# Substitutions in a nanobody designed against the cnrN C2 domain

The target was the C2 tensin-type domain of the phosphatidylinositol 3,4,5-trisphosphate 3-phosphatase cnrN from Dictyostelium discoideum.

Target sequence: EFVLTFRSIELGPLTKDQANSLSFEIFEHAKEPILNFASSSNSIQIVPINNDNSESNNNNNNNNNNNNNNNNQQQQLYKIIILIQKKVQNDVLIRVYRGDTGKGKGKMKKQIFHLIFNIAFVNLDQCLFGMNEFDHFKSSKKYDPNLQMECRFQNN

Starting nanobody, numbered sequentially along the chain: ELQLVESGGGLVQAGGSLTVSCAASGRPISDFVMAWSRQAPGKERELVAGIRKSGRTTYADTVKGRFTISRDNAKNTLYLQMNSLKPEDTAMYYCAALGLIGDDLGIIETYWGQGTQVTVSG

Structure prediction before any mutation:
Amino acid sequence: EFVLTFRSIELGPLTKDQANSLSFEIFEHAKEPILNFASSSNSIQIVPINNDNSESNNNNNNNNNNNNNNNNQQQQLYKIIILIQKKVQNDVLIRVYRGDTGKGKGKMKKQIFHLIFNIAFVNLDQCLFGMNEFDHFKSSKKYDPNLQMECRFQNN
Amino acid sequence: ELQLVESGGGLVQAGGSLTVSCAASGRPISDFVMAWSRQAPGKERELVAGIRKSGRTTYADTVKGRFTISRDNAKNTLYLQMNSLKPEDTAMYYCAALGLIGDDLGIIETYWGQGTQVTVSG
Repeated sequence: EFVLTFRSIELGPLTKDQANSLSFEIFEHAKEPILNFASSSNSIQIVPINNDNSESNNNNNNNNNNNNNNNNQQQQLYKIIILIQKKVQNDVLIRVYRGDTGKGKGKMKKQIFHLIFNIAFVNLDQCLFGMNEFDHFKSSKKYDPNLQMECRFQNN
Repeated sequence: ELQLVESGGGLVQAGGSLTVSCAASGRPISDFVMAWSRQAPGKERELVAGIRKSGRTTYADTVKGRFTISRDNAKNTLYLQMNSLKPEDTAMYYCAALGLIGDDLGIIETYWGQGTQVTVSG
């Protein structure tokens, strides 16, 4: 009944290593994905999240934390952006993997989580899913507790 | 194999309230995104309310503020509390479950119950 244009996925915050290693498959009601984005795909953009850290608490801290604040490298977080232009209908499954999808037998991809939703219940401009909606997210402790996926859709 | 059986439908006056239930068997409903849909005579089936595995709920605009979806995983039962009922809420109400067949690598499937009739007079 409902058909929308799937415009984008964003996922973050992630460390640089995490962002570089993730791949995505998108399914409707079929065994084969309608879209496949390997971690090396040109469709995956990895962008730094803005400098909110630069304003937090710098005012009073001359930062005698022994400048372990070279943790700025670890504090730099990223989001993945995938631009999509694909009509989707009714139910959508997104699987997120660490490693490449569809690579040869000797290279195992590991699903991190999946997410299922029906497009009749999404917001067109912005639909946010937090970690409590990610299924089978066994490695969740390795990820930022504010990790969320944002999906955007457009009427046809 | 998941099976869904709705109950609790009936005749109610406009402005009244009614709760319909969906008893599930075969698999726990906690494995699924659960939803209520409805179909009025001569119309297409429409999604009314959904509840995600996280417990987050969503509602169609036509019922928002009046209907409440909930589930009891221990009783393996889904509920729809309907308040401030209107004649246009008259429909067959269906329980639906959206999830994967088999393990985490399965495909999406939707399971449907047989429905329960809600009729709002007035």

All structures and binding changes described here were predicted by computation, not measured.

## 1. L105D

Replacing the nanobody's CDR3 residue Leu105 with aspartate was predicted to be neutral, so the starting design remained the parent sequence. Leucine only grazed target Arg95, and aspartate did the same. Despite their opposite charges, Asp105 and Arg95 formed no salt bridge.

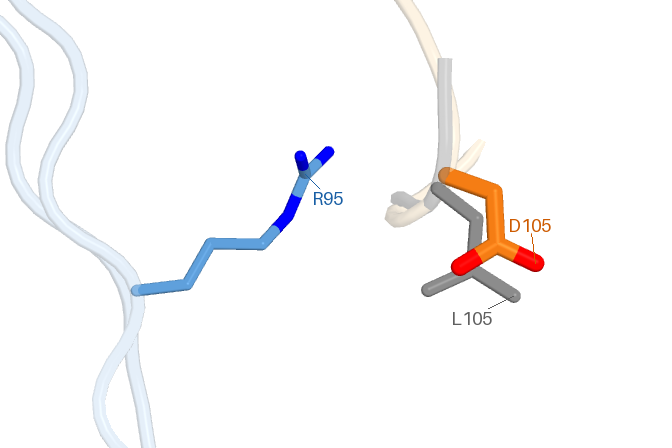
L105D beside target Arg95, with the old side chain in gray, the new one in orange and target residues in blue. In every panel, a dashed line is a polar contact in that particular model; the description keeps to bonds found in a majority of the models.

## 2. E109K

The CDR3 charge reversal E109K was expected to enhance affinity and entered the parent sequence. Both glutamate and lysine made only marginal contact with target His29, so direct contacts did not explain the gain. One possibility was that a positive charge better suited a target region containing Glu28 and Asp91.

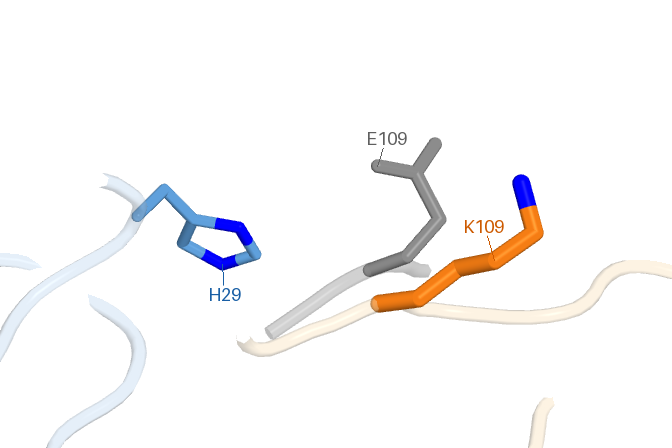
E109K beside target His29.

## 3. T58S/I107E

Combining T58S in CDR2 with I107E in CDR3 left predicted affinity about level, and neither was kept. Serine lay against target Phe121 as threonine had, while glutamate took over isoleucine's contact with target Lys31. Once again, an acid placed beside a basic residue produced no salt bridge.

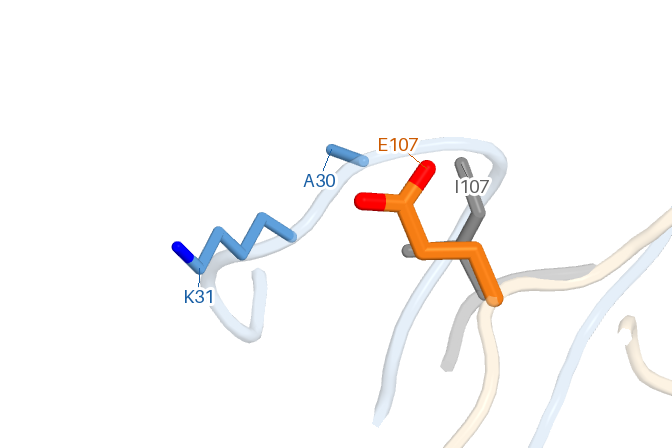
I107E with target Ala30 and Lys31.

## 4. K109L

With K109L in CDR3, predicted affinity fell sharply, and Lys109 stayed. Lysine had brushed target His29, whereas leucine found no consistent partner. Elsewhere, binder Lys53, Asp104 and Ile107 lost their packing against target Asp135, His136 and Lys31, respectively. Lysine had now outperformed both an acidic and a hydrophobic residue, which suggested that its charge mattered despite so little direct contact.

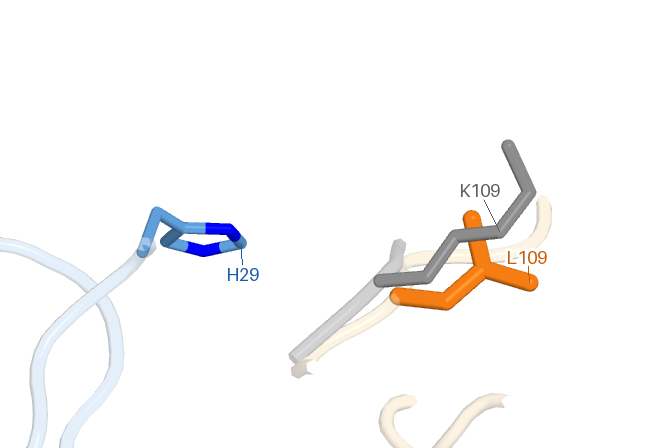
K109L beside target His29.

## 5. D104Y

The CDR3 substitution D104Y was predicted to be neutral and was not adopted. Tyrosine preserved aspartate's contact with target His136, and its backbone formed a hydrogen bond to target Arg95. The aromatic ring apparently offered no net advantage over the small acid.

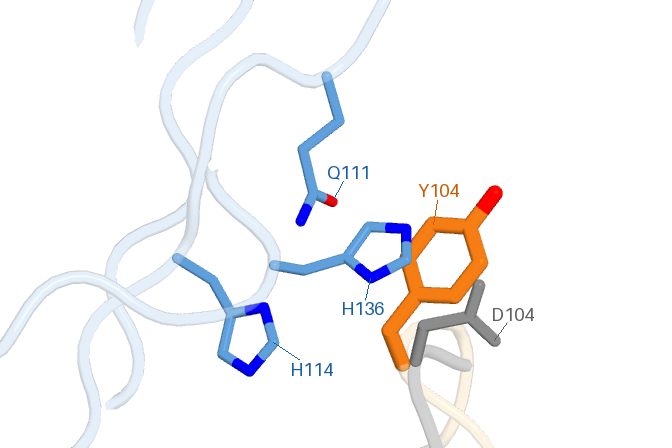
D104Y with target Gln111, His114 and His136.

## 6. D104S

Serine at the same position also left predicted affinity essentially unchanged, so the parent sequence kept Asp104. Like tyrosine, serine touched target His136 and bonded to target Arg95 through its backbone. Three quite different side chains had fared alike, implying that neither size nor charge was critical here.

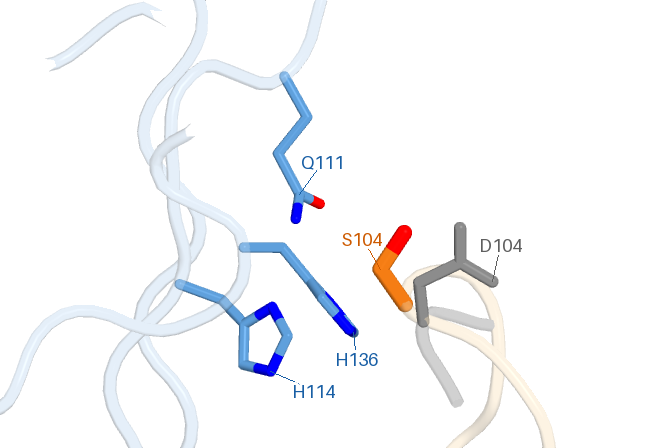
D104S with target Gln111, His114 and His136.

## 7. T58R/L100G

Together, T58R in CDR2 and L100G in CDR3 were predicted to be strongly deleterious, and both were discarded. In the parent sequence, Thr58 rested on target Phe121, while Leu100 covered target Leu93, His114 and Ile116. The variant could not be placed reliably on the target, leaving no new contacts to interpret. Glycine may have removed a hydrophobic anchor, or arginine may have crowded Phe121, but the two effects could not be separated.

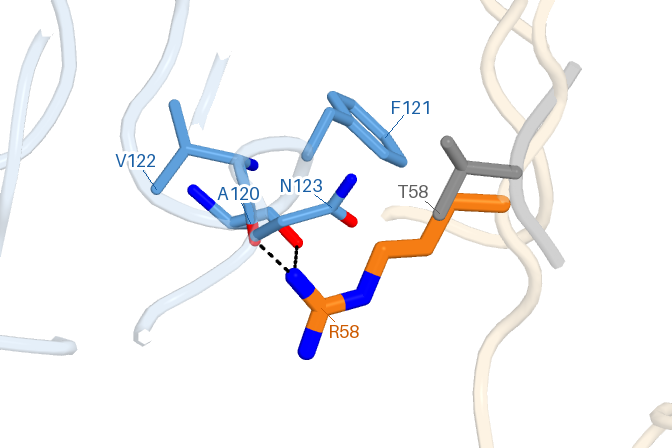
T58R with target Ala120, Phe121, Val122 and Asn123.

## 8. T58S/I108L

Pairing T58S in CDR2 with I108L in CDR3 raised predicted affinity, and both were carried forward. Ser58 maintained the contact with target Phe121. Leu108 kept isoleucine's backbone hydrogen bond to target His29 and its packing against His29, Asp91, Val92 and Leu93, but exchanged target Glu28 for Ile116. Leucine branches farther from the backbone, which may have fitted this partly hydrophobic site better, although this variant alone could not assign the credit.

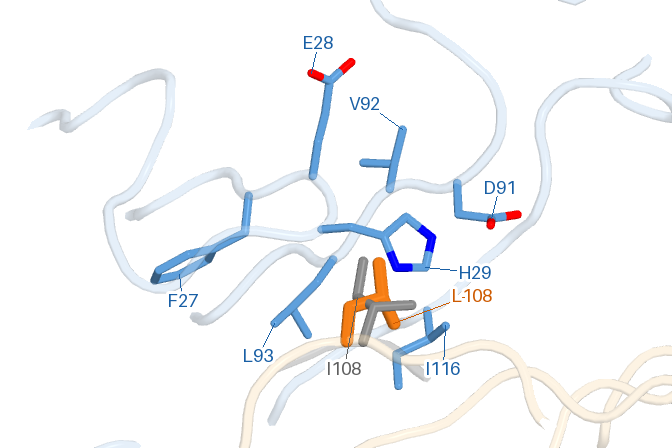
I108L among target Phe27, Glu28, His29, Asp91, Val92, Leu93 and Ile116.

## 9. G99M/L105Y

The CDR3 pair G99M/L105Y was expected to reduce affinity greatly and was dropped. Met99, like glycine, scarcely reached target Ile116. Where Leu105 had skimmed target Arg95, tyrosine lay against target Tyr97 and Lys109, with its backbone bonded to target Lys31.

Meanwhile, binder Leu100, Asp104 and Leu108 lost contact with target Ile116, His136 and Leu93, respectively. The added bulk may have shifted the loop, though neither substitution could be blamed individually.

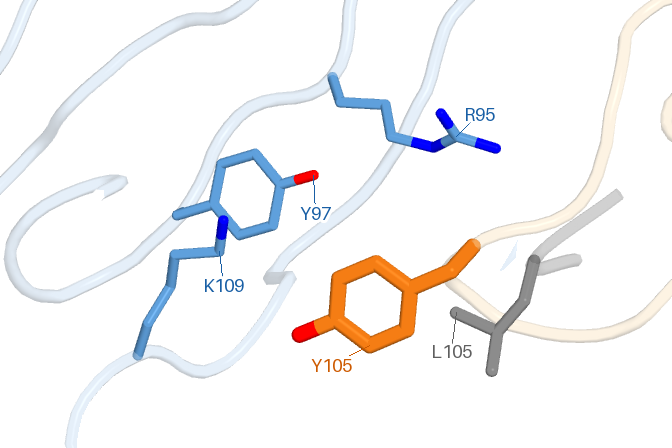
L105Y with target Arg95, Tyr97 and Lys109.

## 10. L108V

Shortening CDR3 Leu108 to valine lowered predicted affinity, so leucine was retained. The backbone hydrogen bond to target His29 survived, but packing against target His29, Asp91, Val92 and Ile116 disappeared, leaving only Leu93. Valine was probably too short to fill the site.

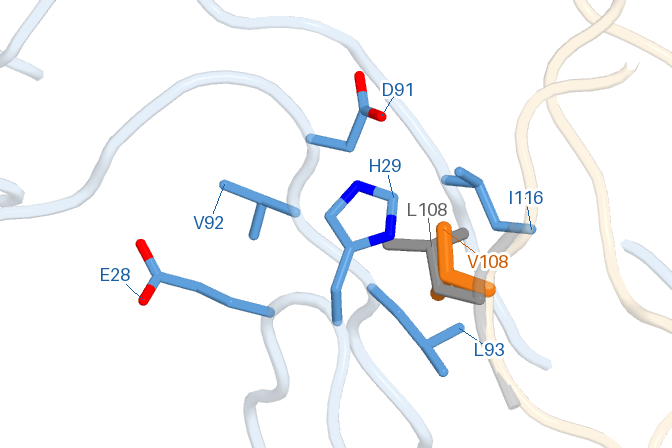
L108V among target Glu28, His29, Asp91, Val92, Leu93 and Ile116.

## 11. L108P

Proline at position 108 was predicted to be deleterious and was set aside. It touched target Leu93 and Ile116 but gave up leucine's packing against His29, Asp91 and Val92. The backbone hydrogen bond to His29 also vanished, consistent with proline's lack of an amide hydrogen, and binder Leu100 lost its contact with target Ile116. Reaching Ile116 from position 108 was evidently not sufficient.

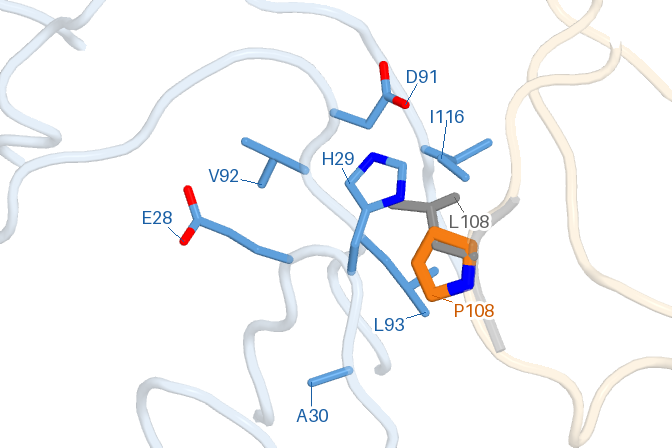
L108P among target Glu28, His29, Ala30, Asp91, Val92, Leu93 and Ile116.

## 12. G106W

When CDR3 Gly106 became tryptophan, predicted affinity fell, and the parent sequence stood. The ring lay against target Arg95 and Lys107, but the backbone hydrogen bonds from binder positions 106 and 104 to Arg95 were lost, as was Asp104's contact with target His136. Glycine probably allowed a close backbone approach that tryptophan obstructed.

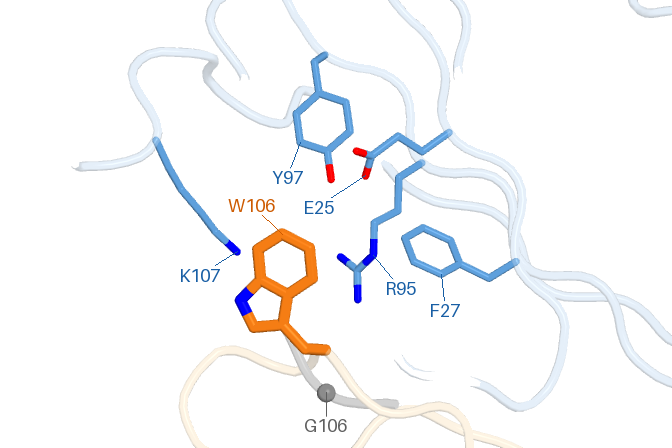
G106W with target Glu25, Phe27, Arg95, Tyr97 and Lys107.

## 13. L98Y

L98Y, near the start of CDR3, was predicted to be neutral and was not kept. Tyrosine held leucine's contact with target Asp91 and traded target Ile116 for Phe121. Among other shifts, binder Arg52 gained a hydrogen bond to the target Ile116 backbone, while Ser58 left target Phe121 and Leu108 lost its bond to target His29. Gains and losses may have cancelled.

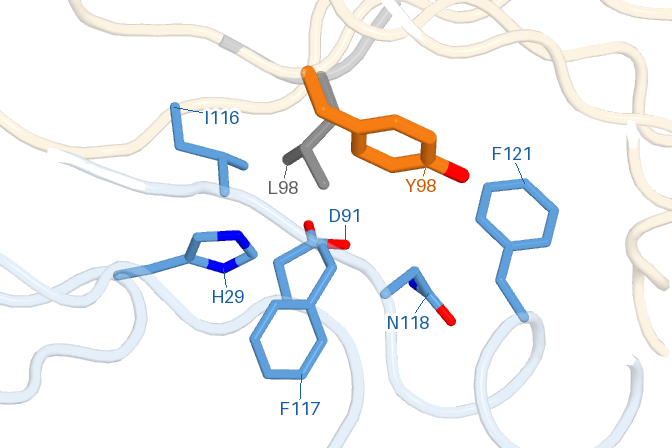
L98Y with target His29, Asp91, Ile116, Phe117, Asn118 and Phe121.

## 14. S58T

Restoring threonine at CDR2 position 58 made little difference to predicted affinity, and Ser58 remained. Either small hydroxyl-bearing residue sat against target Phe121. By isolating this position, the variant pointed to I108L as the source of the gain in variant 8.

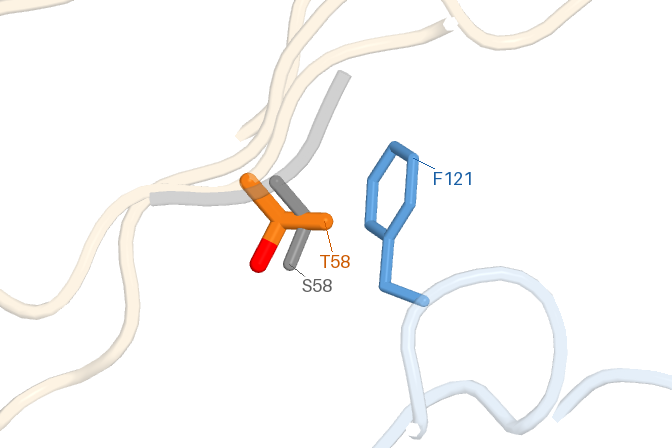
S58T beside target Phe121.

## 15. L98A

Trimming CDR3 Leu98 to alanine was expected to leave affinity about the same, and the parent sequence was unchanged. Alanine still touched target Asp91 but no longer reached target Ile116. Binder Val33 now packed against Ile116, possibly compensating. As in variant 13, Leu108 lost its backbone bond to target His29 without a net penalty.

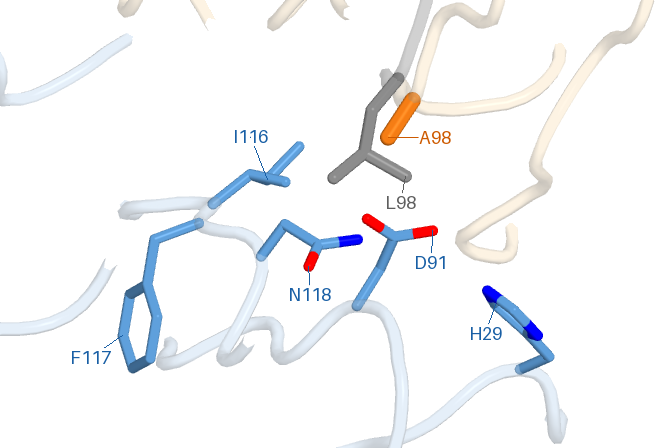
L98A with target His29, Asp91, Ile116, Phe117 and Asn118.

## 16. L98V

Valine at the same position was expected to reduce affinity, so Leu98 stayed. Like alanine, it kept target Asp91 and left target Ile116 to binder Val33, so the local contacts did not explain the difference. Because both smaller and larger residues were tolerated, valine's branching next to the backbone was a likelier cause than its size.

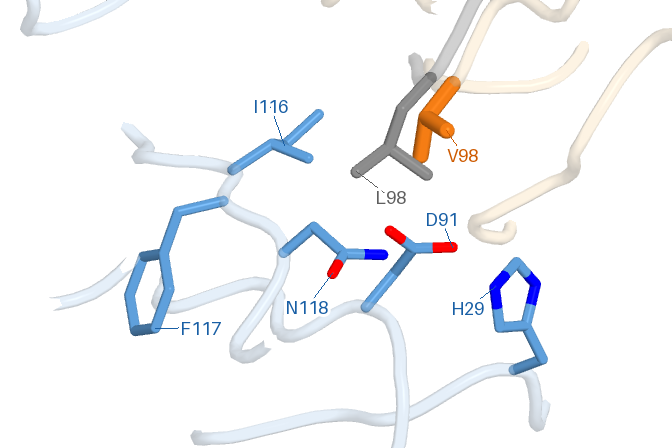
L98V with target His29, Asp91, Ile116, Phe117 and Asn118.

## 17. V33I

In CDR1, V33I was predicted to be beneficial and joined the parent sequence. Valine had only just reached target Ile116, whereas isoleucine, one carbon larger, packed against it, plausibly burying more hydrophobic surface. Binder Arg52 also gained a hydrogen bond to the Ile116 backbone. Binder Ser54 shifted its packing from target Glu133 to Asn132, and Leu108 lost contact with target Leu93.

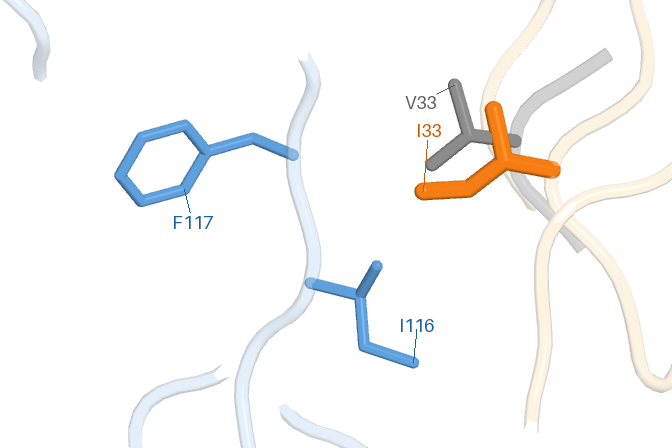
V33I with target Ile116 and Phe117.

## 18. L108I

On returning CDR3 Leu108 to isoleucine, predicted affinity fell, and leucine was kept. Isoleucine preserved the backbone bond to target His29 and most of the packing, but touched target Leu93 in place of Ile116. Since these side chains are isomers, the result supported a preference for leucine's shape, in agreement with variant 8.

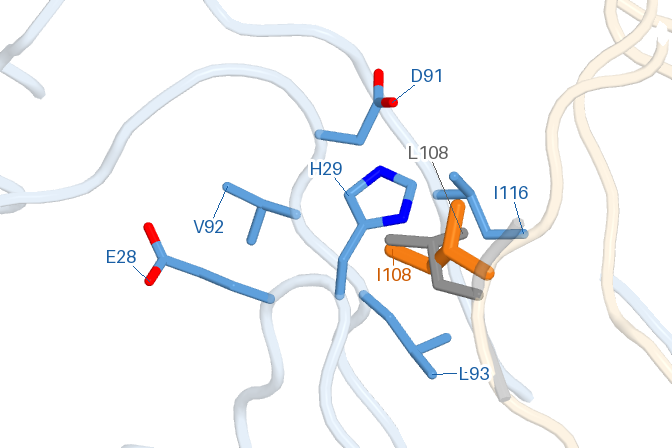
L108I among target Glu28, His29, Asp91, Val92, Leu93 and Ile116.

## What the target wanted from a binder

The best design was variant 17, which carried V33I/T58S/I108L/E109K and had a far higher predicted affinity than the starting nanobody. Its interface was modelled with confidence.

Final sequence: ELQLVESGGGLVQAGGSLTVSCAASGRPISDFIMAWSRQAPGKERELVAGIRKSGRTSYADTVKGRFTISRDNAKNTLYLQMNSLKPEDTAMYYCAALGLIGDDLGILKTYWGQGTQVTVSG

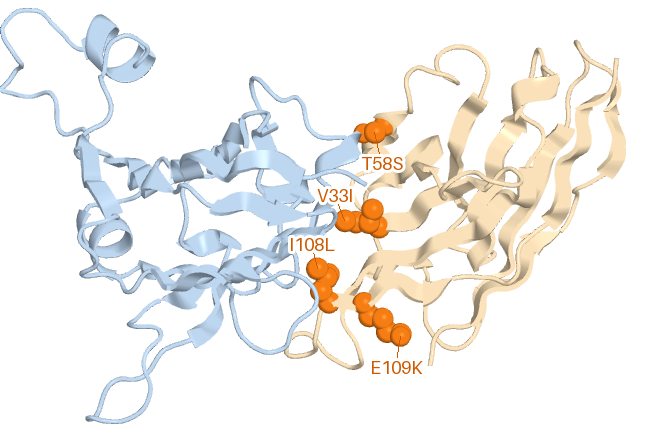
The final complex, with the target in pale blue, the nanobody in pale orange and side chains that differ from the start as orange spheres.

The predictions favored a hydrophobic cluster around target Ile116, supplied by binder Ile33, Leu98, Leu100 and Leu108. Shape mattered: isoleucine surpassed valine at 33, and leucine surpassed isoleucine, valine and proline at 108. They also favored lysine at binder position 109 and glycine at 106, whose backbone bonded to target Arg95.

Around this core, binder Arg52 and Arg56 formed modelled salt bridges with target Glu133, Lys53 paired with target Asp135, and framework Leu47 lay against target Asn118 and Phe121. These positions were never varied, so their requirements remained untested. Binder position 58 accepted serine or threonine, and 104 accepted aspartate, serine or tyrosine.

The predictions disfavored valine at 98, tryptophan at 106, leucine or glutamate at 109, and the pairs T58R/L100G and G99M/L105Y. Acids introduced beside basic target residues brought no predicted gain, and bulky residues that reached new surface fared worse when established CDR3 contacts were lost in variants 9 and 12.